Biochemist: Our target is a PPOX class F420-dependent oxidoreductase from the bacterium Dictyobacter, and the chain shown may be only one domain of it. The binder is a nanobody of 121 residues, numbered straight along its chain rather than by an antibody scheme.

Target sequence: MSIEKEQASTPVSFDYLNGEQFILLKTFRKSGQAVPTPVWFAQDQGKLYITTMKGAAKVKRIHNNGSVLLAPCNRGGAVHGPEISGLGRELPLSEQPHAKEVLARKYGLLYKIIMTIGKLRKTQQTILEIQPGQ

Starting nanobody: QVQLVESGGGLVQAGGSLRLSCAASGFTISSYNSWWYRQAPGKEREWVAAISADGGSTWYADSVKGRFTISRDNAKNTVYLQMNSLKPEDTAVYYCNVAKIVSGDTAENYWGQGTQVTVSA

Predicted complex (target, then binder):
């Protein structure tokens, strides 16, 4: 439960997220306050990739504080599994092509729809990468 | 009083080496994950490397992989960035950042003031 969460002290893995469509990702404001957002994710070789809008507040928050919390959730953000910690970063453009392939394999047509909506709204997408935390 | 202070920057010729230090005072760095970032004039701040609180895991941007090494000495309350085979494009202000999650709804982080690295051709 999020209210009892403590900072992880040992390496964890993302294996328990196999089969999940959403995670509730917490990123932190400069004040230290958590902001939860449900996101798509794809898993690859022990890492998570998350597509989001380049100008989204969660991207700015990760640039200031790379610590994140995450838990599996439903489409509406209701958590149904343990919360764990991770270290996040925004991928530079040169490292994004592989992550985009991984996301496209998981979400298929839905991923294409998101990318098309971004083009129509003239917004740029970016990729967050999350490593398991302590 | 909590402080992070970077040191070890300076002017160096291409191909040279520098070791940056990030020393914490007023708190114990051992429970904090640590990052190095850099910012060149007119560019966005970019991520360079990260190290887990226990030192067991390290991560690097592709642009520095194989040349830079992040490390920590928790007994000395310090994080390091060893920079080898320096190139002019490594010229930037280098910033140290440390962070930890205090609870499921709260985190702390601290930034240093930065140290200038200038690599001449």
């Amino acid at each position: 439960m999020s209210i009892e969460k403590e900072q992880a002290s040992t390496p964890v893995s993302f294996d328990y997220l196999n089969g999940e469509q959403f995670i509730l990702l917490k990123t932190f404001r400069k004040s230290g306050q958590a902001v939860p957002t449900p996101v798509w994710f794809a898993q690859d070789q022990g890492k998570l990739y998350i597509t989001t809008m380049k100008g989204a507040a969660k991207v700015k928050r990760i640039h200031n504080n790379g610590s994140v919390l995450l838990a599996p959730c439903n489409r509406g953000g209701a958590v149904h599994g343990p919360e764990i910690s991770g270290l996040g970063r925004e991928l530079p453009l040169s490292e994004q092509p592989h992550a985009k392939e991984v996301l496209a394999r998981k979400y298929g047509l839905l991923y294409k729809i998101i990318m098309t909506i971004g083009k129509l709204r003239k917004t740029q997408q970016t990729i967050l990468e999350i490593q398991p935390g302590q | 009083q909590v402080q992070l202070v970077e040191s070890g920057g300076g002017l160096v010729q291409a191909g040279g080496s520098l070791r940056l230090s990030c020393a914490a005072s007023g708190f114990t760095i051992s429970s904090y994950n640590s990052w190095w970032y850099r910012q060149a004039p007119g560019k966005e701040r970019e991520w360079v490397a990260a190290i887990s609180a226990d030192g067991g895991s390290t991560w690097y941007a592709d642009s520095v992989k194989g040349r830079f090494t992040i490390s920590r000495d928790n007994a000395k309350n310090t994080v390091y960035l060893q920079m080898n085979s320096l190139k002019p494009e490594d010229t930037a202000v280098y910033y140290c950042n440390v962070a930890k999650i205090v609870s499921g709804d709260t985190a702390e982080n601290y930034w240093g003031q930065g140290t200038q690295v200038t690599v001449s051709a």

Biochemist: What does the site look like?

Structural biologist: It is mostly β-strand, with greasy side chains F28, V68, L69 and L87 exposed between polar and charged ones. K26 is positive, while E83, E90 and E95 are negative. A loop at N64–G66 and the stretch Q131–Q134 border it. In the starting nanobody, W35 and N33 of CDR1 and W59 of CDR2 rest on target L87, and CDR3 lays I101 against F28, S67 and L69. N109 hydrogen-bonds to the backbone of N64. The structures and the rankings alike come from a computer model that scores the interface; nothing here has been measured.

Biochemist: The starting design is the first template. Take S52→K and W59→F in CDR2 with S103→R and N109→G in CDR3. S52 and S103 make only slight contact, whereas W59 touches L87 and Q131 and hydrogen-bonds to Q131. What happens?

Structural biologist: This design is inferior by the score, so the template stays. K52 does reach L87 and G133, but F59 keeps only Q131 and loses the hydrogen bond. R103 finds no lasting partner, and G109 has no side chain with which to hold N64 and N65. Those losses plausibly outweigh the gain, though four replacements together can't be ranked individually.

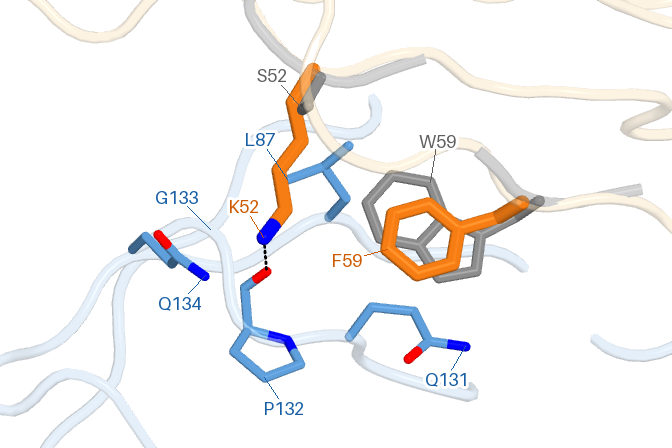
S52→K and W59→F in close-up, old side chains gray, new ones orange, and target residues including L87, Q131 and G133 blue. The close-ups each come from a single predicted structure, whose polar contacts are dashed; only those that persist from model to model count as bonds in the text.

Biochemist: Next, W59→R, A99→Q, I101→V and G104→D. A99 lies lightly against N65 and S67, and the backbone of G104 hydrogen-bonds to K26. How does that set fare?

Structural biologist: It is far inferior by the score, and the template is kept. The model can't settle on a way for this design to sit, so there are no new contacts to read. Trading an aromatic ring for a charge at 59, beside L87, is a likely handicap, but the other three replacements may share the blame.

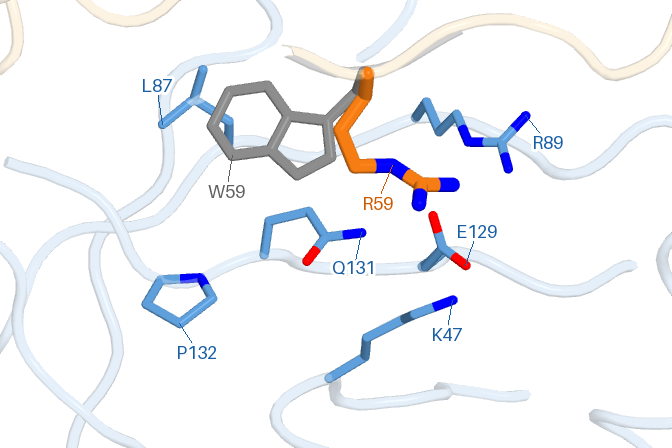
W59→R laid onto the earlier design's pose, with target residues L87, R89 and Q131 among those drawn.

Biochemist: Now D54→Q in CDR2 and G104→P in CDR3. D54 only grazes S9 and Q134. Does the pair help?

Structural biologist: Yes, it is superior by the score and becomes the template. Q54 touches the target as slightly as D54 did, and P104 keeps the backbone hydrogen bond to K26. The visible gain is next door, where D105 now forms a salt bridge with K26. That pairing of opposite charges may contribute, but the two replacements aren't separated.

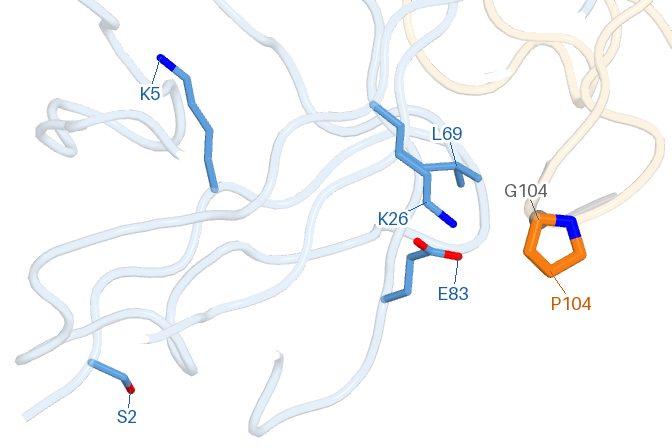
G104→P in close-up, with target residues K26, L69 and E83 among those drawn.

Biochemist: On that template, consider N33→Y, W35→L, T58→L and A107→V. N33 touches L87 and hydrogen-bonds to S67; W35 covers G66, S67 and L87; T58 has no steady contact; A107 rests on F28 while its backbone pairs with G32.

Structural biologist: The result is far inferior by the score, and the template is unchanged. Again the model finds no dependable placement. Replacing the broad ring of W35 with a smaller leucine probably costs cover over L87, but the contacts can't show which replacement does the damage.

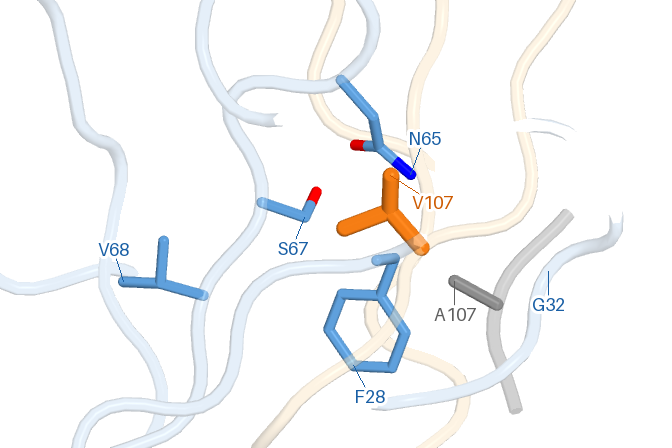
A107→V laid onto the earlier design's pose, with target residues F28, G32 and N65 among those drawn.

Biochemist: What about P104→D alone, at the position whose backbone holds K26?

Structural biologist: It is far inferior by the score, so P104 stays. No reliable pose emerges, and this time a single replacement is responsible. A likely reason is charge: D104 puts a second acid right beside D105, on a part of the loop that lies near the target's own acid, E83.

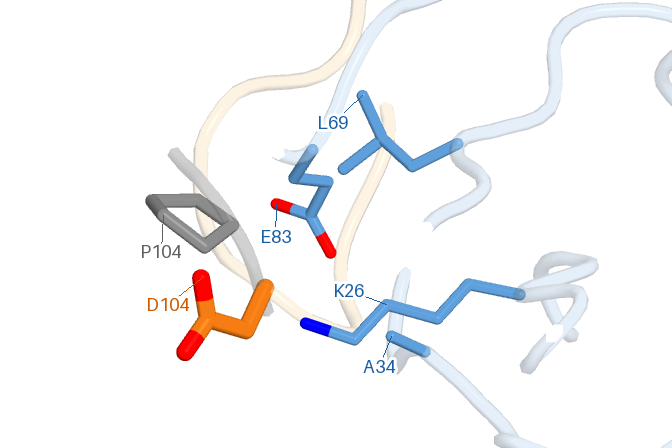
P104→D laid onto the earlier design's pose, with target residues K26, A34, L69 and E83.

Biochemist: Then S52→I alone. The serine is small and polar, and it only brushes G133.

Structural biologist: This design is superior by the score and is the new template. I52 now rests against Q134, where S52 made almost no contact. The larger, greasier side chain probably buries more surface at this edge, and no other replacement confuses the reading.

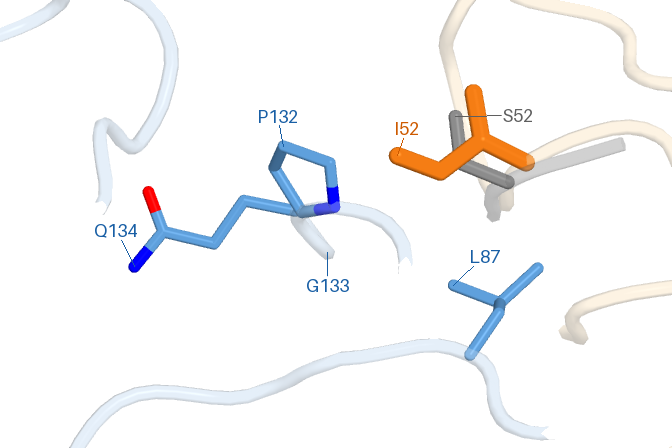
S52→I in close-up, with target residues L87, P132, G133 and Q134.

Biochemist: N109→Q keeps the amide and only lengthens the side chain. Is that tolerated?

Structural biologist: Not by the model: it is far inferior by the score, and N109 is retained. Q109 still lies on N65 but loses the hydrogen bond to the backbone of N64. The chemistry is the same, so the extra length is the likely problem.

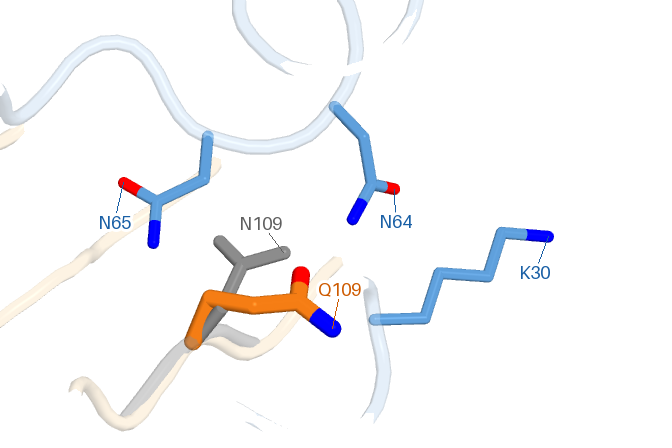
N109→Q in close-up, with target residues K30, N64 and N65.

Biochemist: If I52 is useful, would a bigger ring do more? Try I52→F.

Structural biologist: It is far inferior by the score, and I52 stays. Yet F52 touches more of the target, namely L87, P132, G133 and Q134, and S57 gains a hydrogen bond to Q134. The one recorded loss is I101's contact with V68. These contacts don't explain so large a drop; the ring may simply be too bulky here.

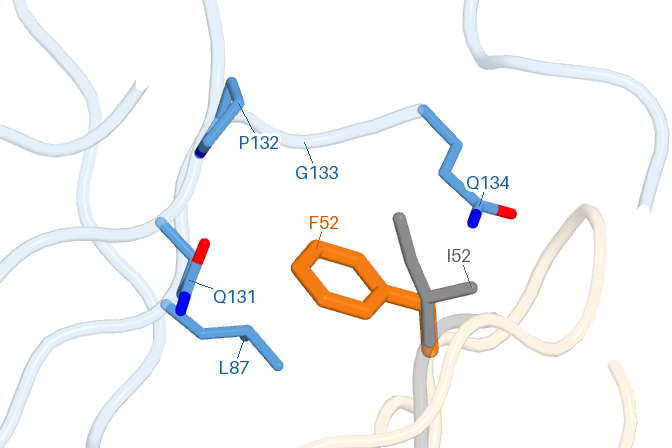
I52→F in close-up, with target residues L87, Q131, P132, G133 and Q134.

Biochemist: Two alanines of CDR3 next, A99→Y and A107→S. A99 sits lightly by N65 and S67, and A107 against F28.

Structural biologist: The pair is far inferior by the score and isn't carried forward. The model can't place the design with any confidence. Tyrosine is much larger than the alanine it replaces at 99, so crowding is a reasonable suspicion, but the serine at 107 isn't tested apart from it.

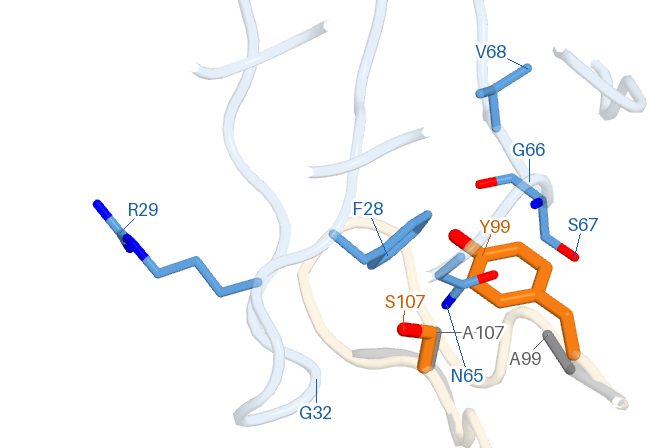
A99→Y and A107→S laid onto the earlier design's pose, with target residues F28, G32, N65 and S67 among those drawn.

Biochemist: Back to CDR2 with A53→M and W59→F. A53 barely meets Q134.

Structural biologist: This one is inferior by the score, and the template holds. M53 adds nothing noticeable. F59 still covers L87 and Q131 but can't make the tryptophan's hydrogen bond to Q131, which is a plausible cost, though M53 could also weigh on the result.

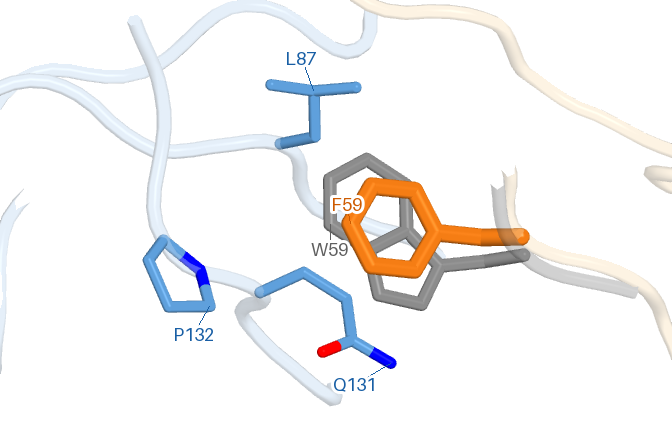
W59→F in close-up, with target residues L87, Q131 and P132.

Biochemist: A set of four: Q54→N, S57→R, P104→S and A107→T. Neither Q54 nor S57 has a steady contact in the template.

Structural biologist: The set is superior by the score and becomes the template. R57 hydrogen-bonds to the backbone of P132. T107 keeps its place on F28 and its backbone pairing with G32, and adds a hydrogen bond to N65. S104 preserves the backbone bond to K26, while N54 stays free. I101 loses V68. The new polar contacts probably help, but the credit can't be divided.

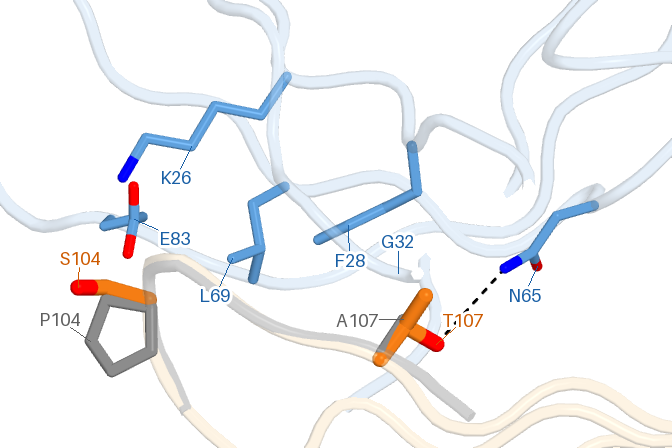
A107→T and P104→S in close-up, with target residues K26, F28, G32 and N65 among those drawn.

Biochemist: From there, A53→S, S104→W, D105→I and T107→V. D105 carries the salt bridge to K26 and a backbone pairing with A34.

Structural biologist: That is far inferior by the score, so the template remains. I105 keeps the pairing with A34 but, having no charge, gives up the salt bridge. V107 still covers F28 and G32 but has no hydroxyl to bond N65. W104 keeps the backbone bond to K26, and S53 does nothing visible. Elsewhere, E44 loses its salt bridge with K54 and W111 its hydrogen bond to N64. Losing so many polar links likely hurts, without singling out one replacement.

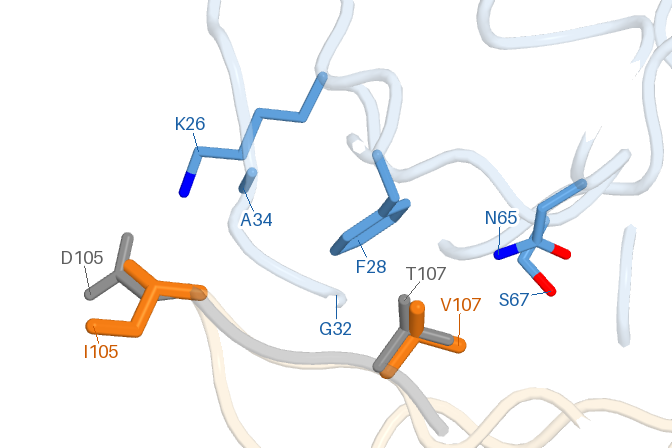
T107→V and D105→I in close-up, with target residues K26, F28, A34 and N65 among those drawn.

Biochemist: W35→Q with S104→D?

Structural biologist: Far inferior by the score; both original residues stay. Q35 only skims G66 and abandons L87. D104 loses the backbone bond to K26 and sits near E83, where like charges should repel. Either change could matter, and P104→D already fared badly alone.

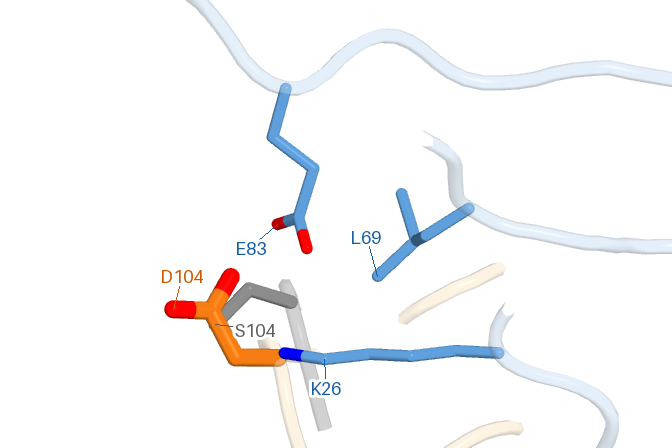
S104→D in close-up, with target residues K26, L69 and E83.

Biochemist: Now N33→A, R57→I, N97→E and T107→K. N97 is only just in reach of N64.

Structural biologist: Also far inferior by the score, and the template is unchanged. No trustworthy pose comes out. A33 and I57 are unlikely to replace the contacts of N33 with L87 and R57 with P132, and K107 would bring a charge beside F28. Which matters most is unresolved.

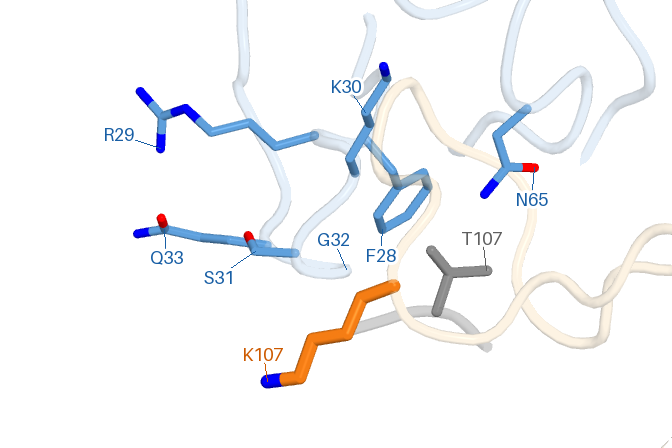
T107→K laid onto the earlier design's pose, with target residues F28, G32 and N65 among those drawn.

Biochemist: And A99→T with T107→Y?

Structural biologist: Far inferior by the score, so A99 and T107 remain. The placement is again uncertain. Both new side chains are larger, which suggests crowding against the strand, but the two aren't separated.

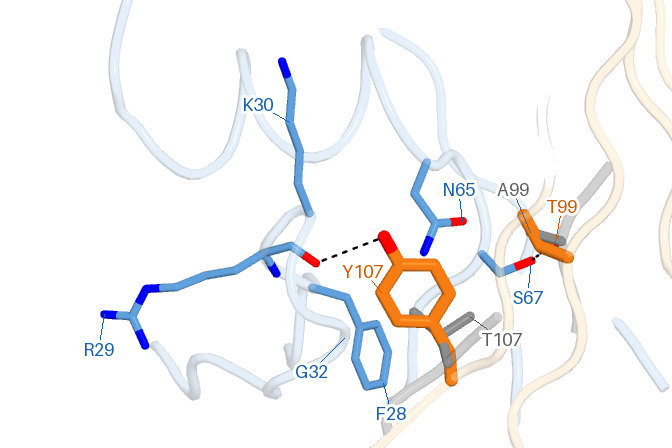
T107→Y and A99→T in close-up, with target residues F28, G32, N65 and S67 among those drawn.

Biochemist: Finally T106→N, at a residue that lightly touches F28 and G32.

Structural biologist: It is level with the template by the score, so T106 is kept. N106 adds only faint contact with S31 and Q33. One polar side chain replaces another at the margin, which fits the lack of change.

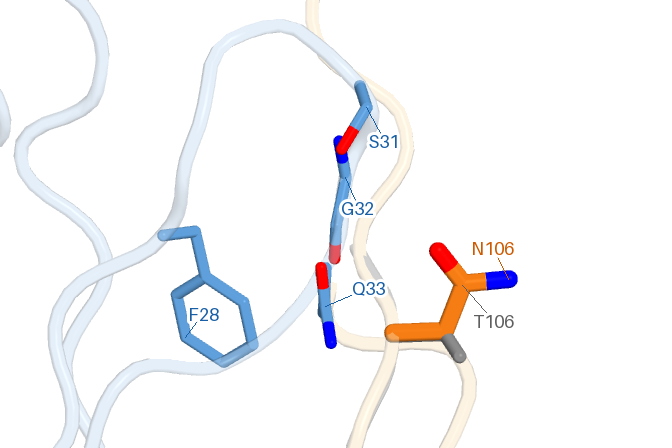
T106→N in close-up, with target residues F28, S31, G32 and Q33.

Biochemist: Which design stands as the best, then?

Structural biologist: The one with S52→I, D54→N, S57→R, G104→S and A107→T relative to the start. It is predicted to be far superior to the starting nanobody, with a confidently modelled interface, though whether it binds is unknown.

Best design: QVQLVESGGGLVQAGGSLRLSCAASGFTISSYNSWWYRQAPGKEREWVAAIIANGGRTWYADSVKGRFTISRDNAKNTVYLQMNSLKPEDTAVYYCNVAKIVSSDTTENYWGQGTQVTVSA

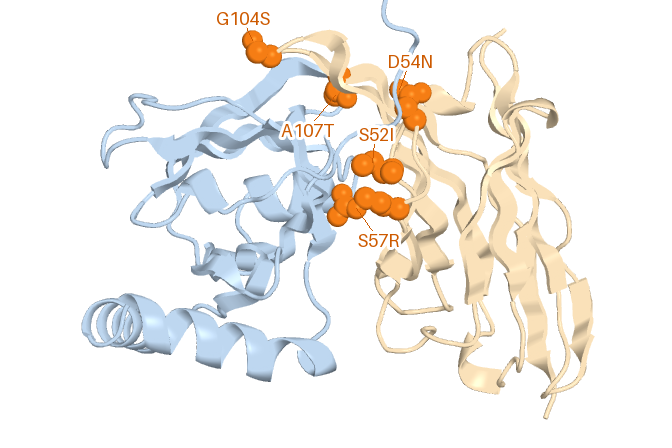
The whole final complex, target pale blue and binder pale orange, with the side chains that differ from the start as orange spheres.

Biochemist: So what does this target want from a binder?

Structural biologist: The predictions favor aromatic cover over L87: keep W35 and W59, the latter also for its bond to Q131, although every replacement there came with others. Near Q134, position 52 favors a mid-sized greasy side chain; isoleucine beat serine, and phenylalanine failed alone. At 109 they favor asparagine, whose length suits the N64 backbone.

In CDR3, keep D105 opposite K26, and avoid an acid at 104, where glycine, proline and serine all serve. Threonine at 107 looks suited to F28 and N65, and arginine at 57 to the P132 backbone, but both arrived in one set. Leave A99 small: glutamine, tyrosine and threonine all appeared in failing sets, never alone. Position 106 seems indifferent to the one change tried. Above all, more contacts didn't guarantee a better prediction, as I52→F shows.